The starting design was a helical minibinder of 75 residues, modelled against HPr, a bacterial phosphocarrier protein. Every structure and outcome described here came from a computational prediction, and none was tested in the laboratory.

Target sequence: MYKIAVEVKNKTGLHARPAALFVQTASKFKSEIFIEKEGKKVNAKSIMGVMSLAVSQGTKIEISASGEDEKEAVEALVALIDSKFGEE

Starting binder sequence: DSVMVNALKDLLEAARAVRGREYVKLRRFLDEVIRRGLSDDDAKRAFVEFLRNDIGFSEDDAIALLEFILRFQNQ

Folding the sequences together gives this model.
Amino acid sequence: MYKIAVEVKNKTGLHARPAALFVQTASKFKSEIFIEKEGKKVNAKSIMGVMSLAVSQGTKIEISASGEDEKEAVEALVALIDSKFGEE
Amino acid sequence: DSVMVNALKDLLEAARAVRGREYVKLRRFLDEVIRRGLSDDDAKRAFVEFLRNDIGFSEDDAIALLEFILRFQNQ
Repeated sequence: MYKIAVEVKNKTGLHARPAALFVQTASKFKSEIFIEKEGKKVNAKSIMGVMSLAVSQGTKIEISASGEDEKEAVEALVALIDSKFGEE
Repeated sequence: DSVMVNALKDLLEAARAVRGREYVKLRRFLDEVIRRGLSDDDAKRAFVEFLRNDIGFSEDDAIALLEFILRFQNQ
């Protein structure tokens, strides 16, 4: 298992388009991937699950993965978050 | 145009983009909301029930998703 904590800094957080990009990116990997906010953990490959966390700008989350590509998966998702989902 | 219907359309577009398993269920739900002409209040209640019964959310998670999708409507 590989896990990184990260802060979401884009204006809309994980609403609609950023959430779709997050889930699309997570879905490229074979690992089981989870996103966690304030103790609530959801499957990162589920768009409705991810959006149900209501992740807003400034929210601190944890991304974890378990599987053959776990490091690559977490690093790709953290890079996406740090790039603000290509916004701006 | 109903605020709730617009919020559901945004969610449906996101579900389509990820090609998730929830897309078909969500599309069917939205079609039913429109066909029945549900008020925003009735559509909100129906959506929470849909999330709990058809998707398997807890009540708290369903309410969180409902409030989140409504938050970004043009008001």

Binder helix 1 laid L11, A14 and V18 across a largely nonpolar patch of HPr that included A16, A20, V23, I47 and M51. The binder's L11, E22, L26, I55, F57 and L65 surrounded the target's M48. On binder helix 4, F68 rested against HPr L14, H15, M51, A54 and V55, while D61, R71 and F72 made further contacts. Below, target residues are marked as such, and all others belong to the binder.

The first step made A17→L and V18→I in helix 1, and the result was a predicted loss against the starting design. L17 kept the backbone hydrogen bond to HPr Q24 and added contact with HPr A20, while I18 met the same residues as the valine had. The extra bulk may have crowded the helix, but the contacts did not explain the loss.

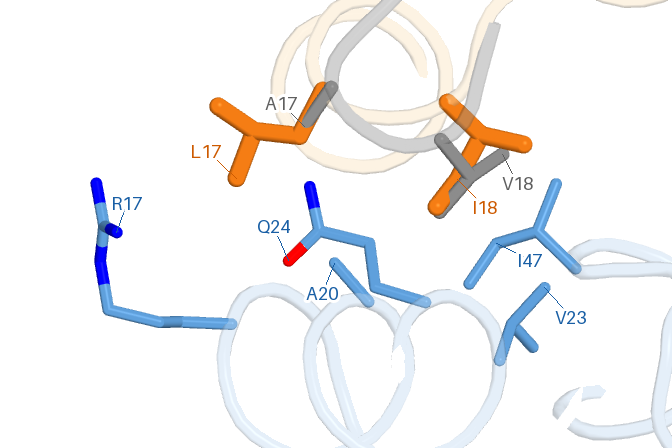
V18→I and A17→L beside HPr A20, V23, Q24 and I47, with old side chains gray, new ones orange and target residues blue. In every panel, a dashed line is a polar contact in that particular model; a bond that most other predictions lack is treated as absent in the text.

Next, E22→D and F68→V brought a large predicted loss, and the binder could no longer be placed with confidence. E22 had leaned on the target's M48 from helix 2, and F68 had covered the patch around HPr H15 and M51. Both replacements were shorter, so either could have left its partners out of reach.

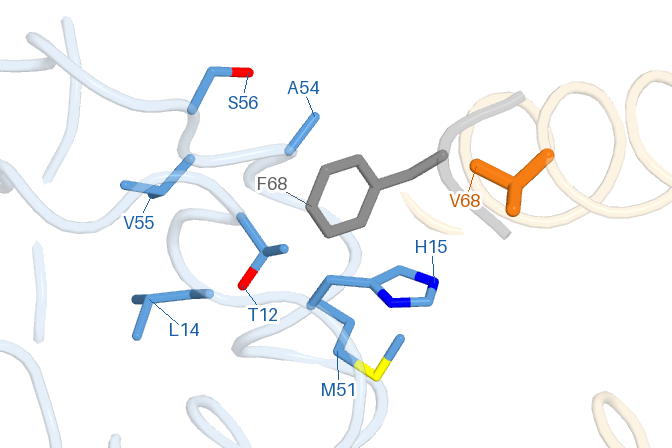
F68→V laid onto the earlier design's pose, near HPr L14, H15, M51, A54 and V55.

With A14→F and F72→I, the design came out far behind in the prediction. No reliable binding arrangement emerged. The small A14 had fitted against HPr A16 and I47, where a phenyl ring may have had no room, although the simultaneous change beside HPr T12 and H15 left the cause uncertain.

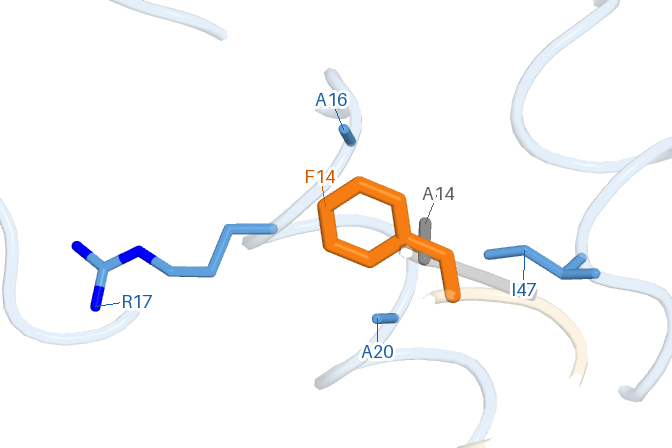
A14→F beside HPr A16, R17, A20 and I47.

Pairing L51→Q in helix 3 with F72→I left the prediction about level. Q51 lay more fully against the target's M48, and I72 kept HPr H15 but let go of HPr T12. Because isoleucine was tolerated here, A14→F became the likelier cause of the previous loss. The starting design remained the running best.

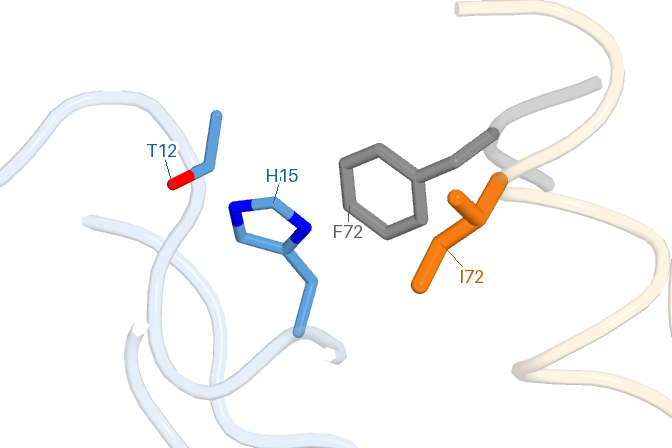
F72→I beside HPr T12 and H15.

D61→S and F72→A, both in helix 4, gave a predicted gain. The salt bridge to HPr K40 disappeared, and A72 only grazed HPr H15. Elsewhere, E22 settled against HPr S46 and hydrogen-bonded to the backbone of HPr I47. Smaller side chains may have let the binder seat better, though similar E22 contacts had appeared in the previous step without a gain. Both mutations were carried forward.

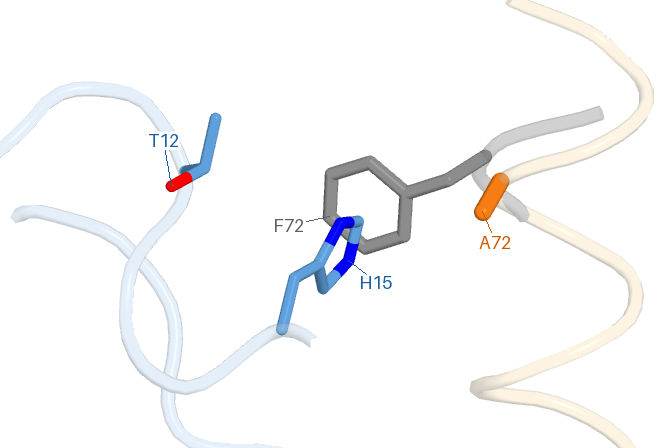
F72→A beside HPr T12 and H15.

On this new running best, A17→T and I55→V made no appreciable difference to the prediction. Threonine added a hydrogen bond to HPr Q24, and valine in helix 3 still reached the target's M48. A surface hydrogen bond competes with water, which may be why it earned little. Neither mutation was kept.

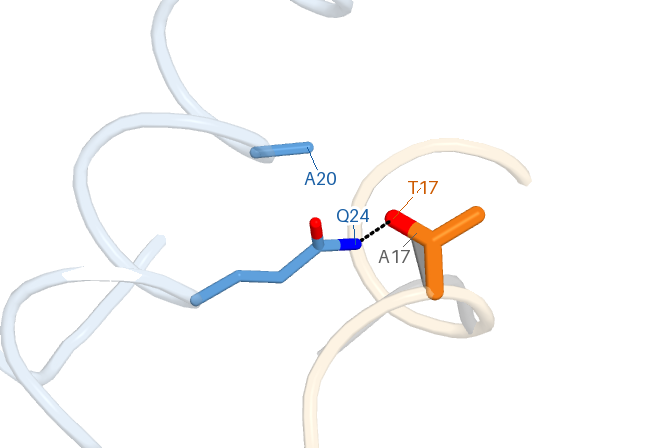
A17→T beside HPr A20 and Q24.

The step combining A17→L with L65→V produced a large predicted loss. L17 again touched HPr A20. In helix 4, L65 had spanned HPr M48, M51 and S52, but valine reached only the serine, and A14, F57 and F68 also lost contacts. Leucine's length was probably needed to meet the two methionines.

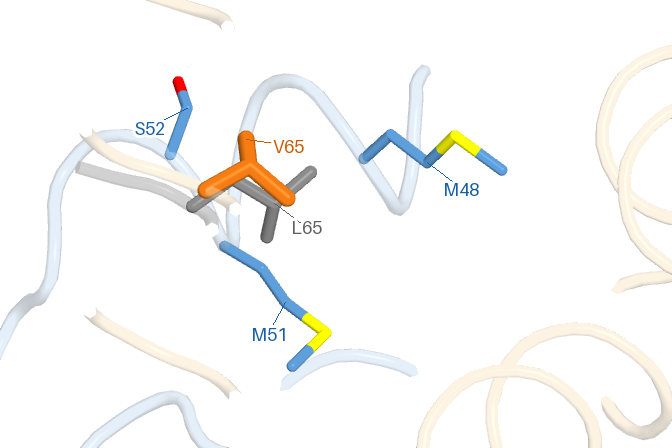
L65→V beside HPr M48, M51 and S52.

F57→V with A72→L came out behind in the prediction. From its loop, F57 had covered HPr M48, G49 and S52, whereas valine only brushed the glycine. L72 restored packing against HPr H15, but that seemingly did not make up for the exposed surface, and it may have carried a cost of its own.

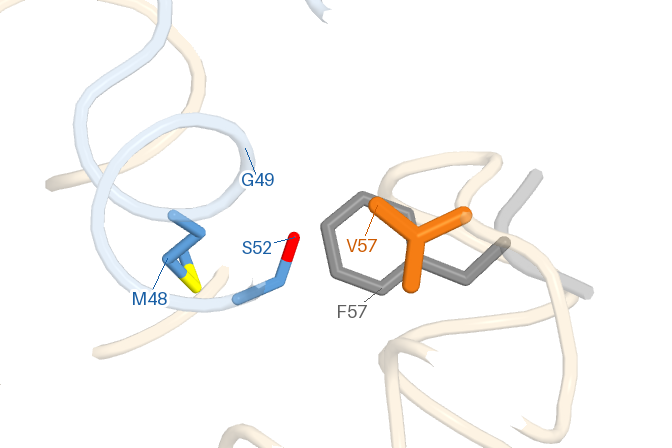
F57→V beside HPr M48, G49 and S52.

F57→Y and I69→M followed, with a large predicted loss. Tyrosine formed hydrogen bonds to the backbone of HPr M48 and G49, while position 69 remained marginal to the interface. However, E22 lost its packing against HPr S46 and its bond to the HPr I47 backbone, and I55 left HPr M48. The new hydroxyl may have displaced a more useful interaction.

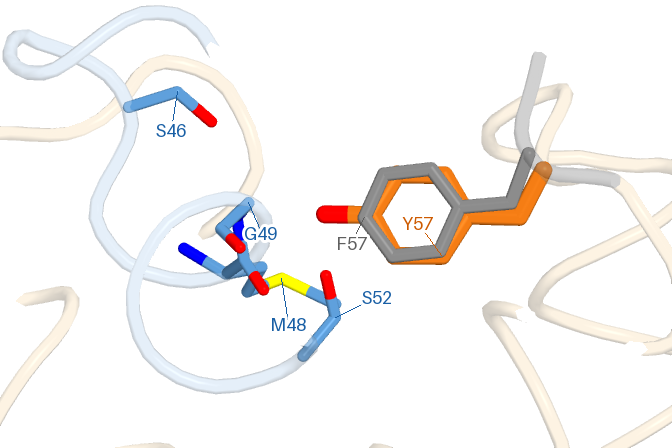
F57→Y beside HPr S46, M48, G49 and S52.

The variant carrying A17→N and F68→V fell far behind in the prediction. Asparagine simply retained the backbone bond to HPr Q24. Valine held only HPr A54, giving up the ring's contacts with HPr L14, H15 and M51. This suggested that a small branched side chain could not cover so broad a patch.

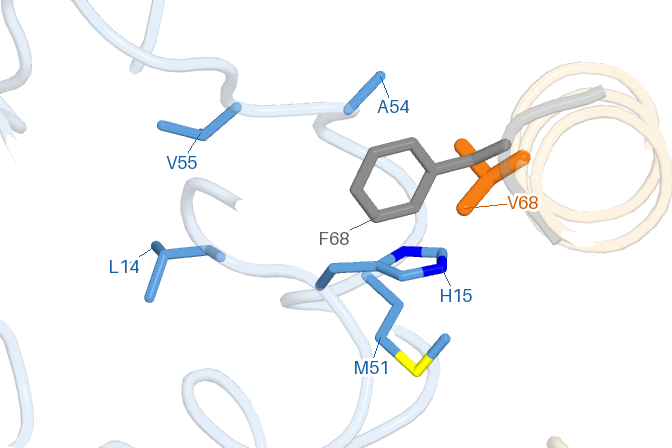
F68→V among HPr L14, H15, M51, A54 and V55.

E22→Q together with F68→L led to a large predicted loss, with no dependable placement of the binder. In the running best, E22 hydrogen-bonded to HPr S46 and to the backbone of HPr I47 and M48, at the start of a helix. Such sites expose backbone NH groups and suit a negative charge. Glutamine lacks that charge, though losing the ring at 68 could have mattered as much.

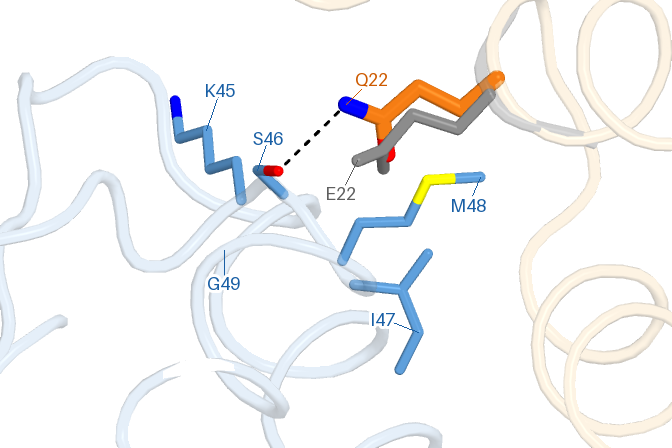
E22→Q beside HPr S46, I47, M48 and G49.

After F68→I and R71→Y, the design ended far behind in the prediction. Isoleucine kept HPr M51 and A54 but missed HPr L14 and H15, and tyrosine found no lasting partner. A14 also lifted away from HPr A16 and I47, hinting that changes in helix 4 could unseat helix 1.

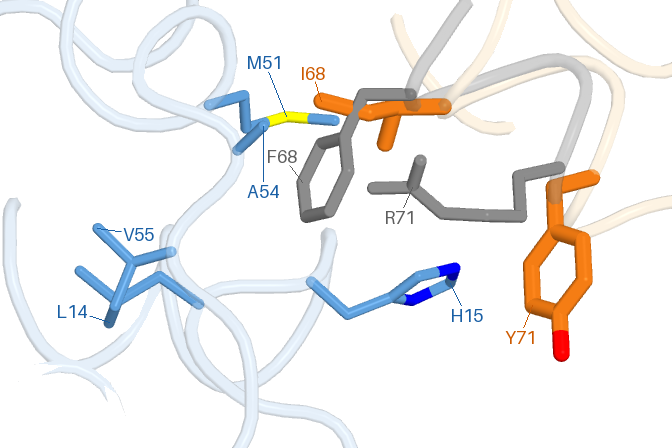
F68→I and R71→Y near HPr L14, H15, M51 and A54.

Introducing E22→F and S61→F caused a large predicted loss and left the binding arrangement uncertain. A phenyl ring cannot accept the hydrogen bonds that glutamate had made around HPr S46. The other ring added bulk where serine had only skimmed HPr K40 and S52, so both changes may have contributed.

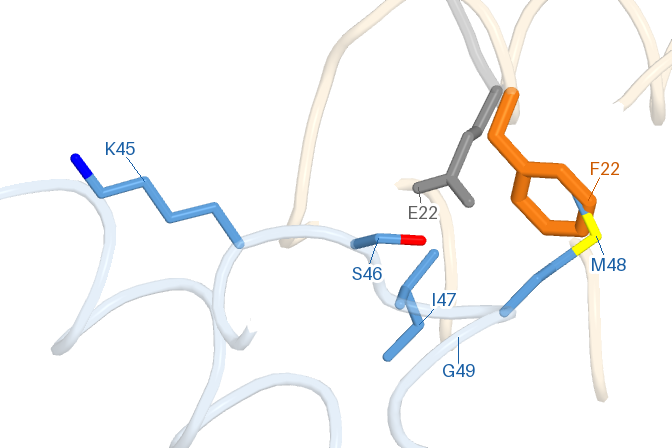
E22→F laid onto the earlier design's pose, beside HPr S46, I47 and M48.

A17→L with R19→G came out ahead in the prediction and became the running best. Leucine added contact with HPr A20, while position 19, in the loop after helix 1, had no stable target contact before or after. Glycine may have eased the turn. Since A17→L had also appeared in two losing steps, its accompanying mutation seemed to matter, and leucine alone could not be credited.

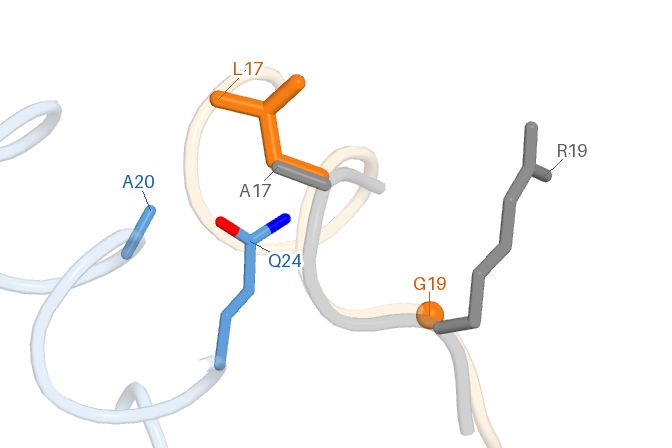
A17→L and R19→G with HPr A20 and Q24.

For A14→S and F68→W, the outcome was a large predicted loss. Serine kept HPr A16 but lost HPr I47. Tryptophan hydrogen-bonded to HPr H15 and reached HPr V55 and S56, yet gave up HPr L14. A polar group at 14 or an oversized ring at 68 could each have spoiled a close fit.

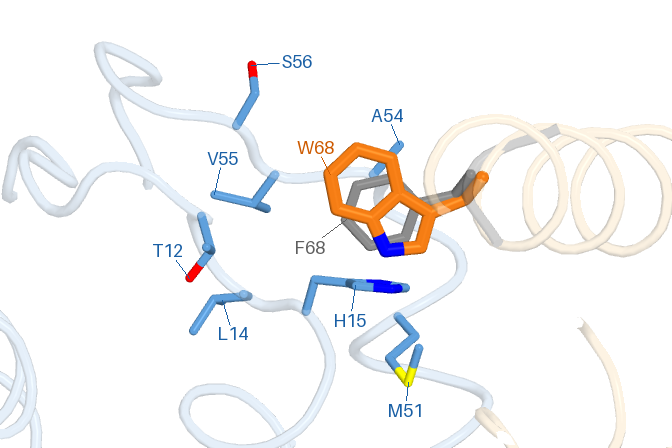
F68→W among HPr L14, H15, M51, A54, V55 and S56.

A15→M and R52→M put the design far behind in the prediction, with no trustworthy pose. A15 in helix 1 had lain just within reach of HPr I47, and R52 in helix 3 had made no consistent target contact. Crowding at 15 or a disturbed binder fold was possible, but the contacts could not settle it.

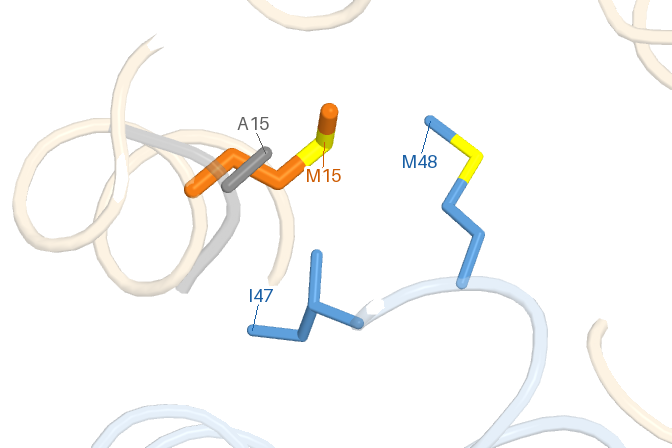
A15→M beside HPr I47 and M48.

The step making F57→L and R71→E yielded a predicted gain, and both mutations were kept. Leucine touched HPr M48, G49 and S52 more lightly than the ring had, and E71 just reached HPr H15. Meanwhile L26 and F50 closed onto HPr M48 and F68 regained HPr V55, although L11 lost HPr M48 and A14 lost HPr I47. The benefit may have come from this wider repacking.

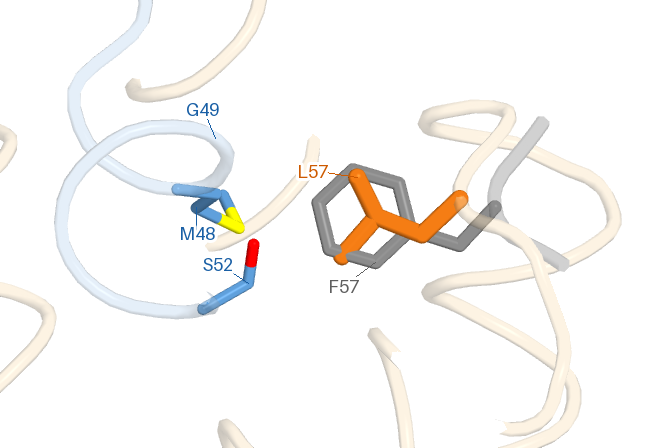
F57→L beside HPr M48, G49 and S52.

L26→H plus L65→V resulted in a large predicted loss, and the binder had no well-defined position. Both leucines had pressed against the target's M48. A more polar residue in helix 2 and a shorter one in helix 4 probably broke up the hydrophobic enclosure of that methionine.

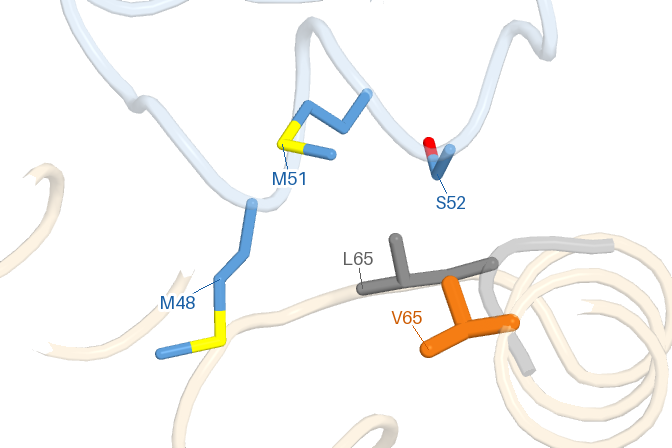
L65→V laid onto the earlier design's pose, beside HPr M48, M51 and S52.

With E22→N and L57→E, the variant came out far behind in the prediction. Asparagine, shorter and neutral, made none of glutamate's hydrogen bonds and scarcely reached HPr M48. E57 kept leucine's light contacts but put a charge beside that methionine, from which F50 withdrew. Either change could have accounted for the loss.

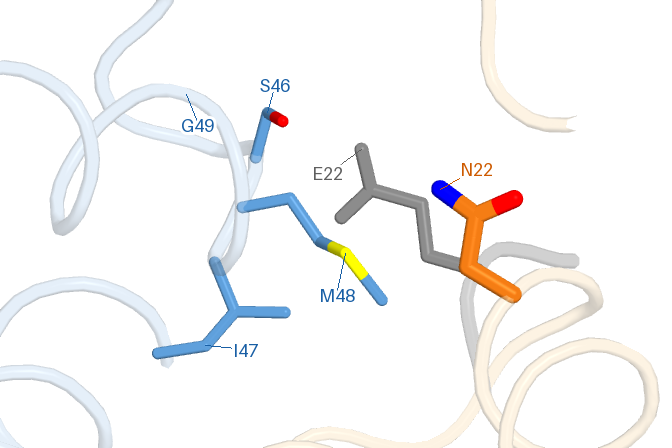
E22→N beside HPr S46, I47, M48 and G49.

The best design overall was therefore the one carrying A17→L, R19→G, F57→L, D61→S, R71→E and F72→A. It showed a large predicted gain over the start and a confidently modelled interface, in which S61 hydrogen-bonded to HPr K40.

Final binder sequence: DSVMVNALKDLLEAARLVGGREYVKLRRFLDEVIRRGLSDDDAKRAFVEFLRNDIGLSEDSAIALLEFILEAQNQ

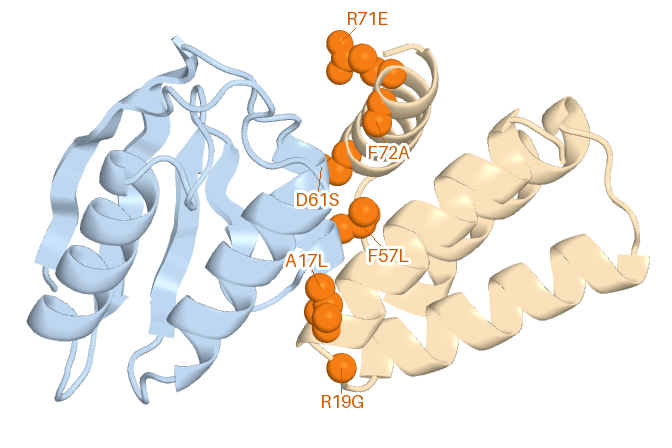
The whole final complex, with HPr pale blue, the binder pale orange and side chains that differ from the start as orange spheres.

The predictions favored a binder that enclosed the target's M48 and M51 in hydrophobic side chains, supplied by L11, L26, F50, I55 and L65. They also favored glutamate at 22, facing the helix start at HPr S46 to M48, and phenylalanine at 68, spanning HPr L14, H15, M51, A54 and V55. Every step that replaced E22, L65 or F68 came out far behind, although mutations always came in pairs, so individual roles remained inferences.

Along helix 1, the preferred combination was alanine at 14 and 15, leucine at 17 and valine at 18, followed by glycine in the loop. Leucine did well at 57, as did small residues at 61 and 72 and glutamate at 71. The changes to avoid, by these predictions, were shortening or neutralizing residue 22, shortening 65, resizing the ring at 68, adding bulk at 14 or 15, and putting polar groups at 26 or 57. An extra hydrogen bond or salt bridge appeared to count for less than a close fit around the target's two methionines.